# Substitutions in a minibinder against a Pru av 1-like allergen

The target was the major allergen Pru av 1-like protein from *Malania oleifera*.

Target sequence: MGVTSITNEYASSVAATRLFKALILDAQNLVPKLVPNSSVEILHGDGGPGTTIKINNPDGTYVKPRFDALDKDNNSCKYTWIEGEPLKDNIEAISFEVKVEDCSQGGGSVVKTKIEFHTTGEAGPKEEEVKANTEKLLIVYKLIETYLVENPAAYA

Starting binder sequence: MDKKLFVEIAEAVLKAVIEDDLEEAEENLEKEIKVEEDDDGGIRFYFELTNTKTGKKFSLSLRYKKDN

All structures and binding outcomes described here were computed predictions, not measurements.

## The binder's first helix

The first candidate carried Leu5→Lys, and as a result its predicted affinity increased. Both side chains, projecting from the binder's first helix, rested against target Glu127, while binder Val13 lost contact with target Thr134. No salt bridge appeared, but lysine probably suited this acidic neighbour by adding a positive charge to a hydrocarbon stem that could still pack. This candidate became the running best.

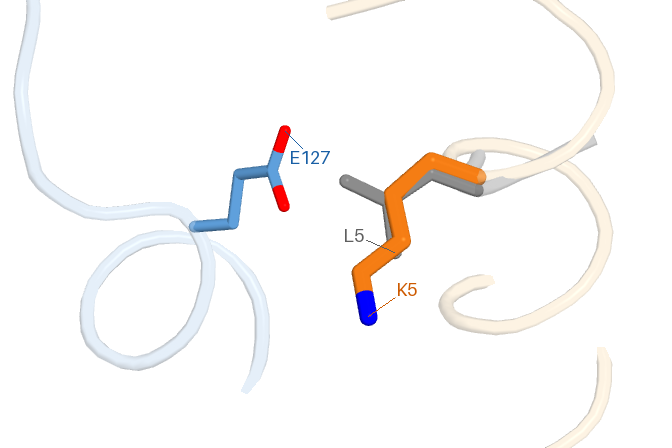
Leu5→Lys beside target Glu127, with the old side chain in gray, the new one in orange and the target residue in blue. Here and below, any dashes link polar atoms that lie close in one sampled model; the text counts only contacts that most of the models share.

Predicted affinity for the Lys5→Phe/Asp20→Gly/Phe58→Leu candidate went down sharply. Binder Phe5 spread across target Glu127, Val130 and Lys131, and other contacts along the helix rearranged. In the binder's third strand, Phe58 had touched target Tyr10 and Lys142, whereas Leu58 held neither. Position 20 had no lasting contact either way, though glycine can destabilize a helix. The lost charge, the lost strand contacts and a looser helix were all possible causes, and none of the substitutions was kept.

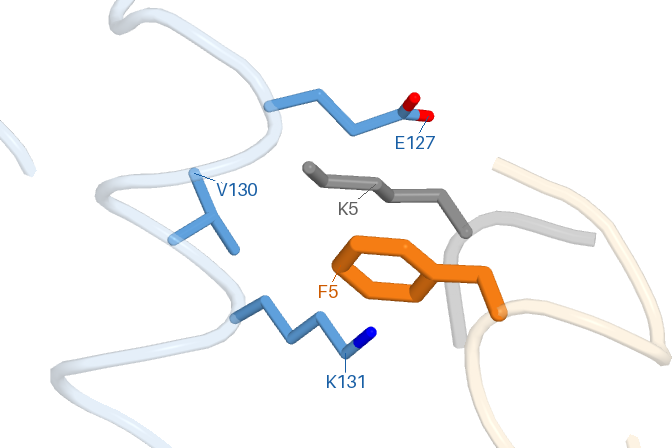
Lys5→Phe with target Glu127, Val130 and Lys131, the old binder superimposed on the new pose.

The Val13→Ile candidate showed better predicted binding. Valine had lain against Lys131 and Glu135 on the target's helix; isoleucine kept both and also reached target Thr134. Its extra carbon probably filled a small gap between the helices while preserving a branched, nonpolar shape. Ile13 joined Lys5 in the running best.

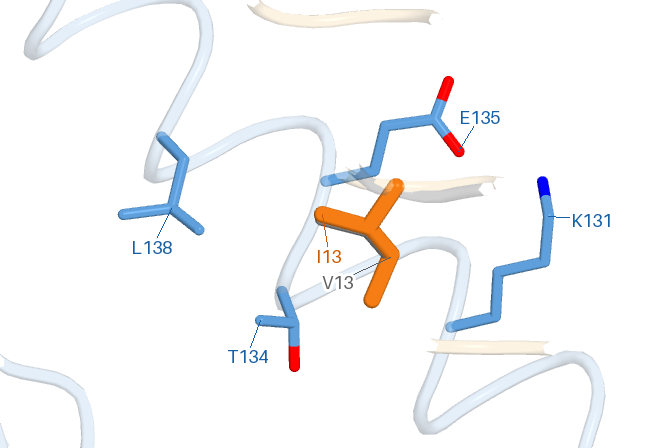
Val13→Ile with target Lys131, Thr134, Glu135 and Leu138.

## The helix face and the end of the third strand

For Ile9→Phe/Lys66→Arg/Asp67→Arg, the computed call was worse binding. Binder Ile9 had sat against target Glu127 and Lys131. The phenylalanine kept Lys131 but exchanged Glu127 for target Ile6 and Val130, and binder Met1, Lys5 and Ala12 all lost contacts with the target helix, suggesting that the ring crowded the pairing. Arg66 only grazed the target, much as lysine had, and Arg67 retained the backbone hydrogen bond to target Val3. No one substitution could be blamed, and the running best stood.

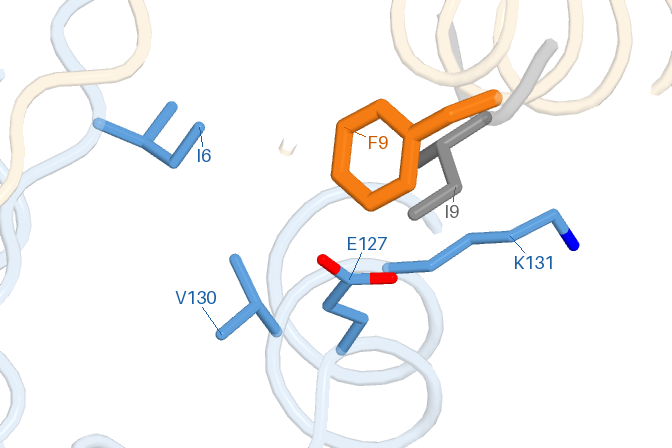
Ile9→Phe with target Ile6, Glu127, Val130 and Lys131.

Asp67→Glu on the binder left modelled binding about level with the running best. This residue, in the loop after the third strand, kept its backbone hydrogen bond to target Val3 and now also leaned against that valine. A main-chain bond presumably worked equally well with either acidic side chain. Asp67 was retained.

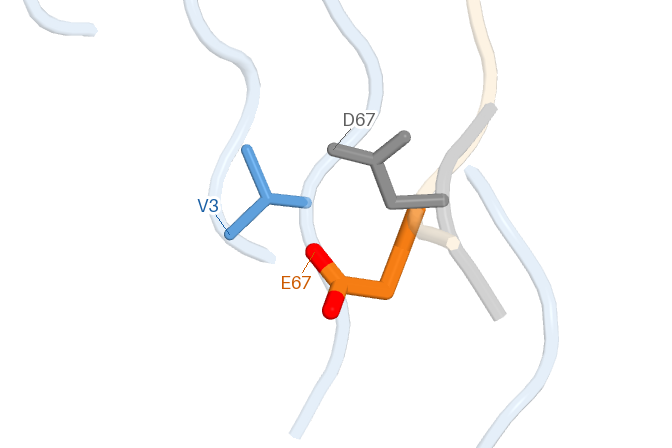
Asp67→Glu beside target Val3.

With Ile9→Glu/Ala16→Met/Arg63→Phe engineered into it, the binder was predicted to be a much looser partner. Binder Glu9 still touched target Lys131 but placed a negative charge close to target Glu127. Binder Met16 met target Glu135 as alanine had, and Phe63 preserved the backbone bond to target Thr7. Binder Lys5 gained a salt bridge to Glu127, while binder Met1, Ala12 and Tyr64 lost packing contacts. Repulsion at position 9 was a plausible cause, although it was not tested alone. The candidate was set aside.

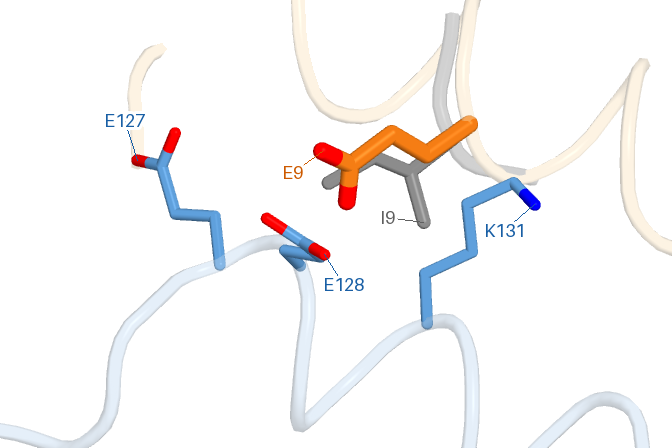
Ile9→Glu with target Glu127, Glu128 and Lys131.

As a result of Ile18→Phe/Arg63→Tyr/Lys65→Leu, predicted affinity increased. On the binder's helix, Ile18 had only brushed target Lys142, whereas Phe18 settled against target Tyr10. Binder Phe58 meanwhile gave up Tyr10 and Lys142, and binder Tyr64 lost target Ile6. In the strand, Tyr63 and Leu65 maintained the backbone bonds to target Thr7 and Ser5. The new aromatic contact may have helped, as may replacing neighbouring positive charges with residues comfortable in a strand, but their effects were not separated. All three substitutions entered the running best.

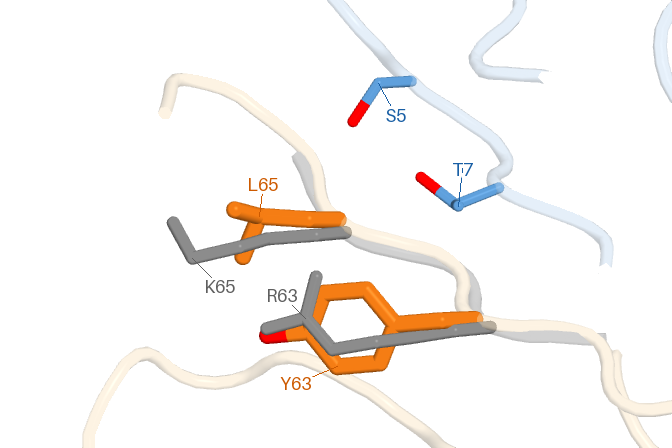
Arg63→Tyr/Lys65→Leu with target Ser5 and Thr7.

Asp67→Glu was tried again on this new background, and predicted affinity stayed about the same. Either residue formed the backbone hydrogen bond to target Val3, again suggesting that side-chain length mattered little here. The running best kept Asp67.

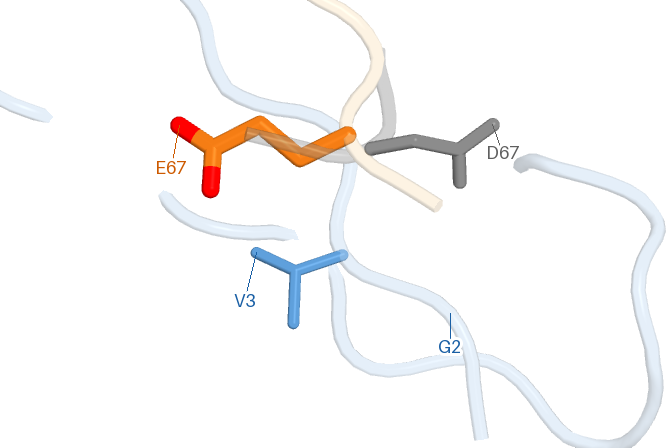
Asp67→Glu with target Gly2 and Val3.

## Along the paired strands

The Ser59→Arg candidate showed essentially unchanged binding in the prediction. Serine, in the binder's third strand, had made only glancing contact with target Glu9, Tyr10 and Ala11. Arginine lay against Ala11 and formed a backbone hydrogen bond with it. The contacts did not explain why this brought no gain, and Ser59 stayed.

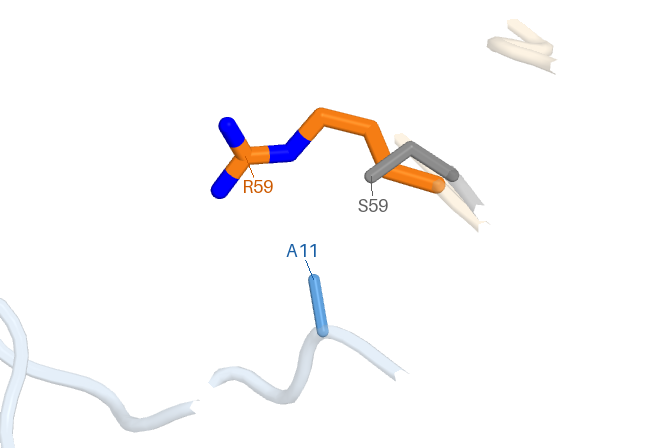
Ser59→Arg beside target Ala11.

For Leu62→Gln, the computed call was far worse binding. Leucine, in the middle of the same strand, had packed against target Asn8. Glutamine met target Ile6 instead, and the binder shifted on the target. A polar amide is costly to bury without hydrogen-bond partners, so the position probably needed a nonpolar side chain to keep the strand seated. Leu62 was retained.

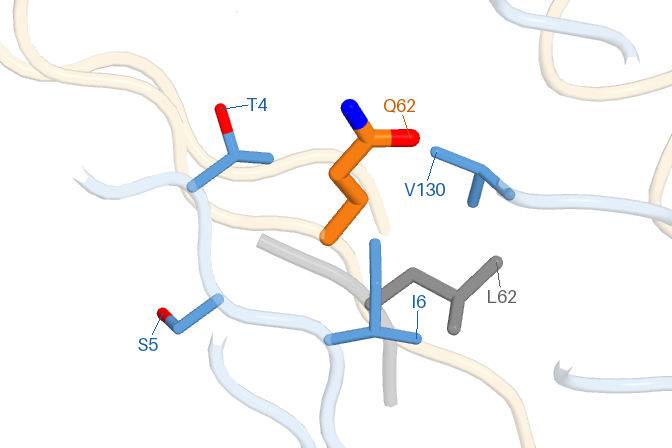
Leu62→Gln with target Thr4, Ser5, Ile6 and Val130, the old binder superimposed on the new pose.

Leu14→Val/Ser61→Arg/Leu62→Gln on the binder sent predicted binding far below the running best. Beforehand, binder Ser61 had shared a backbone bond with target Glu9 and Leu62 had touched target Asn8, while Leu14 in the helix had no persistent target contact. The candidate could not be placed reliably on the target, so its new contacts were unknown. Gln62 had been very damaging alone and might have been enough to account for the drop. Nothing was carried forward.

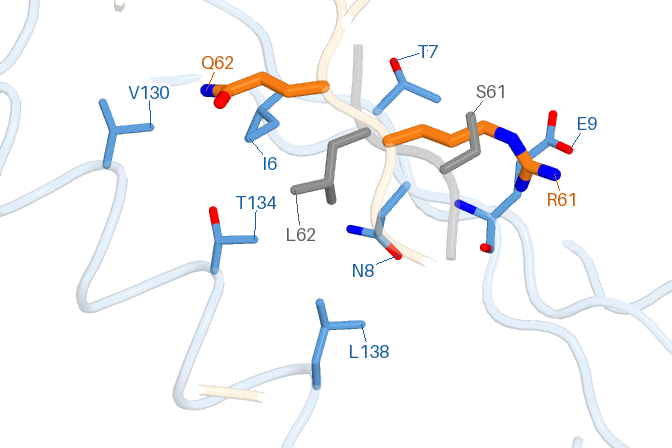
Ser61→Arg/Leu62→Gln overlaid on the earlier design's pose, with target Ile6 through Glu9, Val130, Thr134 and Leu138.

Once Ile9→Met/Ser61→Arg/Lys66→Glu was built in, the target was expected to find the binder a looser partner. Binder Met9 kept target Lys131 but traded Glu127 for Val130, and binder Lys5 also lost Glu127. Arg61 preserved the backbone bond to target Glu9 and added packing there. Binder Lys66 had donated a hydrogen bond to the backbone of target Glu122, which a charged glutamate side chain cannot do; Glu66 rested on target Thr4 instead. The losses at either Glu127 or Glu122 could have contributed. The running best was unchanged.

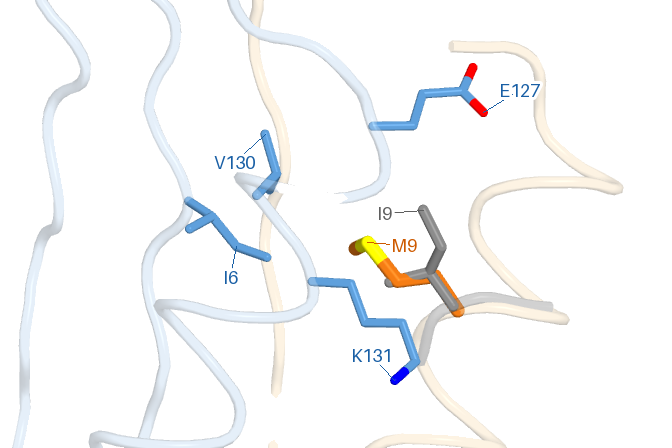
Ile9→Met with target Ile6, Glu127, Val130 and Lys131.

## Against the target's helix

As a result of Ile13→Ala/Asp21→Ser/Leu65→Met, computed affinity decreased steeply. In the running best, Ile13 fitted against target Lys131, Thr134 and Glu135, Asp21 formed a salt bridge with target Lys142, and Leu65 bonded through its backbone to target Ser5. No dependable arrangement of the new complex emerged. Alanine removed hydrophobic bulk and serine removed a complementary charge, which may together have unmoored the helix, though no substitution was isolated. The candidate was dropped.

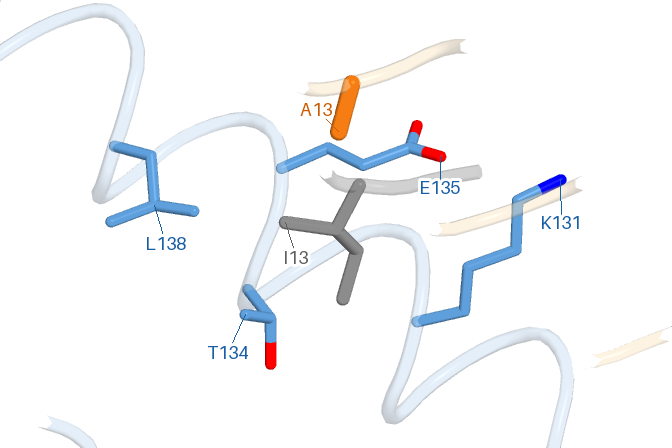
Ile13→Ala with target Lys131, Thr134, Glu135 and Leu138.

Predicted affinity for the Lys5→Arg candidate stayed roughly the same. Arginine lay against target Glu127 as lysine had, and added salt bridges to target Glu127 and Glu128. Perhaps a positive charge near this acidic patch already supplied most of the benefit, since surface salt bridges compete with water and often add little. Lys5 remained.

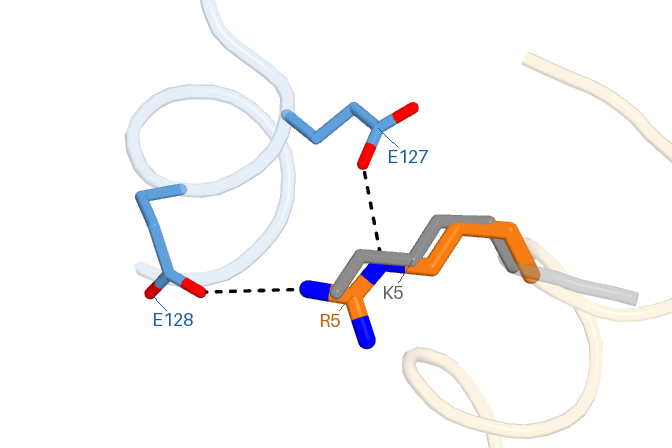
Lys5→Arg with target Glu127 and Glu128.

The Ile13→Thr candidate showed much poorer modelled binding. Where isoleucine had engaged target Lys131, Thr134 and Glu135, threonine made no consistent contact. Threonine is close in shape to valine but bears a hydroxyl, and valine had already fared worse than isoleucine. The site therefore appeared to reward both size and nonpolar character. Ile13 was kept.

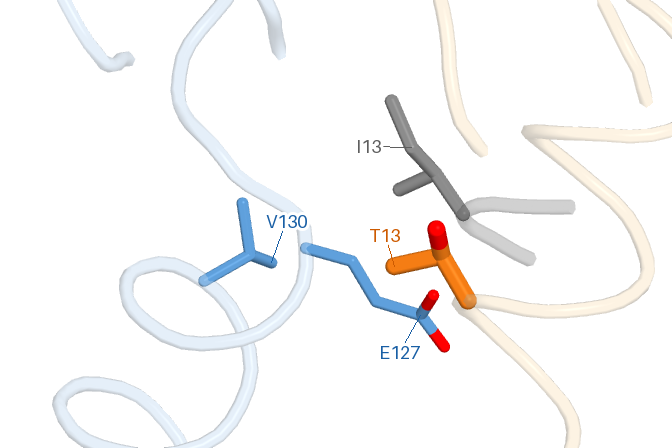
Ile13→Thr with target Glu127 and Val130, the old binder superimposed on the new pose.

## Around target Tyr10

For Phe18→Leu, the computed call was no real difference in binding. Binder Leu18 left target Tyr10 and only skimmed target Lys142, but binder Phe58 returned to Tyr10. That exchange may have compensated for the missing ring, and it suggested that the earlier gain from Ile18→Phe/Arg63→Tyr/Lys65→Leu did not require phenylalanine at position 18. The running best retained Phe18.

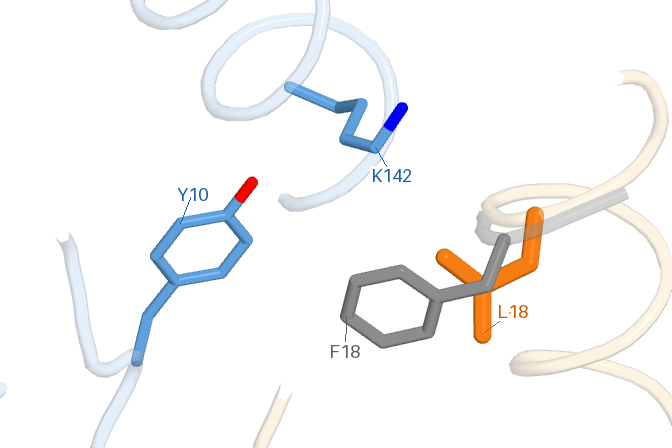
Phe18→Leu with target Tyr10 and Lys142.

Leu60→Arg on the binder brought predicted binding down greatly against the running best. Leucine, in the third strand, had nestled against both Tyr10 on the target's strand and Leu138 on its helix. With arginine, the prediction found no trustworthy placement for the binder. A long, charged side chain probably could not be accommodated in that hydrophobic spot, and Leu60 stayed.

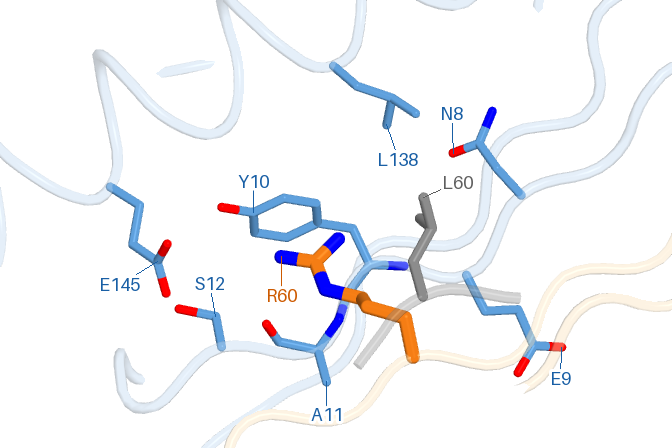
Leu60→Arg overlaid on the earlier design's pose, with target Asn8 through Ser12, Leu138 and Glu145.

## The whole interface

The best design overall was the seventh candidate, which differed from the start by Leu5→Lys/Val13→Ile/Ile18→Phe/Arg63→Tyr/Lys65→Leu. It was predicted to bind far better than the starting design, and its interface was modelled with confidence.

Final binder sequence: MDKKKFVEIAEAILKAVFEDDLEEAEENLEKEIKVEEDDDGGIRFYFELTNTKTGKKFSLSLYYLKDN

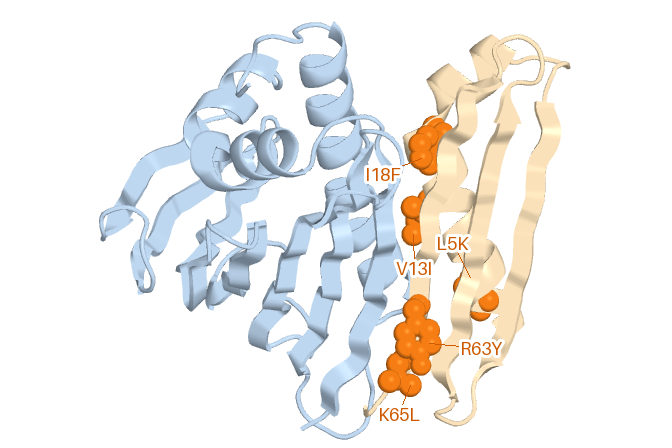
The whole final complex, with the target in pale blue, the binder in pale orange and the side chains that differ from the start as orange spheres.

The predictions favored a binder that paired a strand with the target's first strand and laid a helix against the target's helix. Binder positions 61, 63, 65 and 67 made backbone hydrogen bonds to target Glu9, Thr7, Ser5 and Val3, and these bonds survived varied side chains. The best design had uncharged residues at 63 and 65, and a lysine at 66 that reached the backbone of target Glu122. Positions 60 and 62 appeared more demanding, with leucine favored against target Tyr10 and Leu138 and against target Asn8, respectively. A binder phenylalanine at either 18 or 58 seemed adequate to cover Tyr10.

On the binder's helix, the predictions favored lysine or arginine at 5 beside target Glu127, and isoleucine at 13 against target Lys131, Thr134 and Glu135. Keeping binder Ile9, and binder Asp21 opposite target Lys142, looked prudent, although those positions were only ever changed alongside others. The clearest things to avoid were a small polar residue at binder position 13, a long charged one at 60 and a polar one at 62, followed, less certainly, by an acidic residue at 9 next to target Glu127.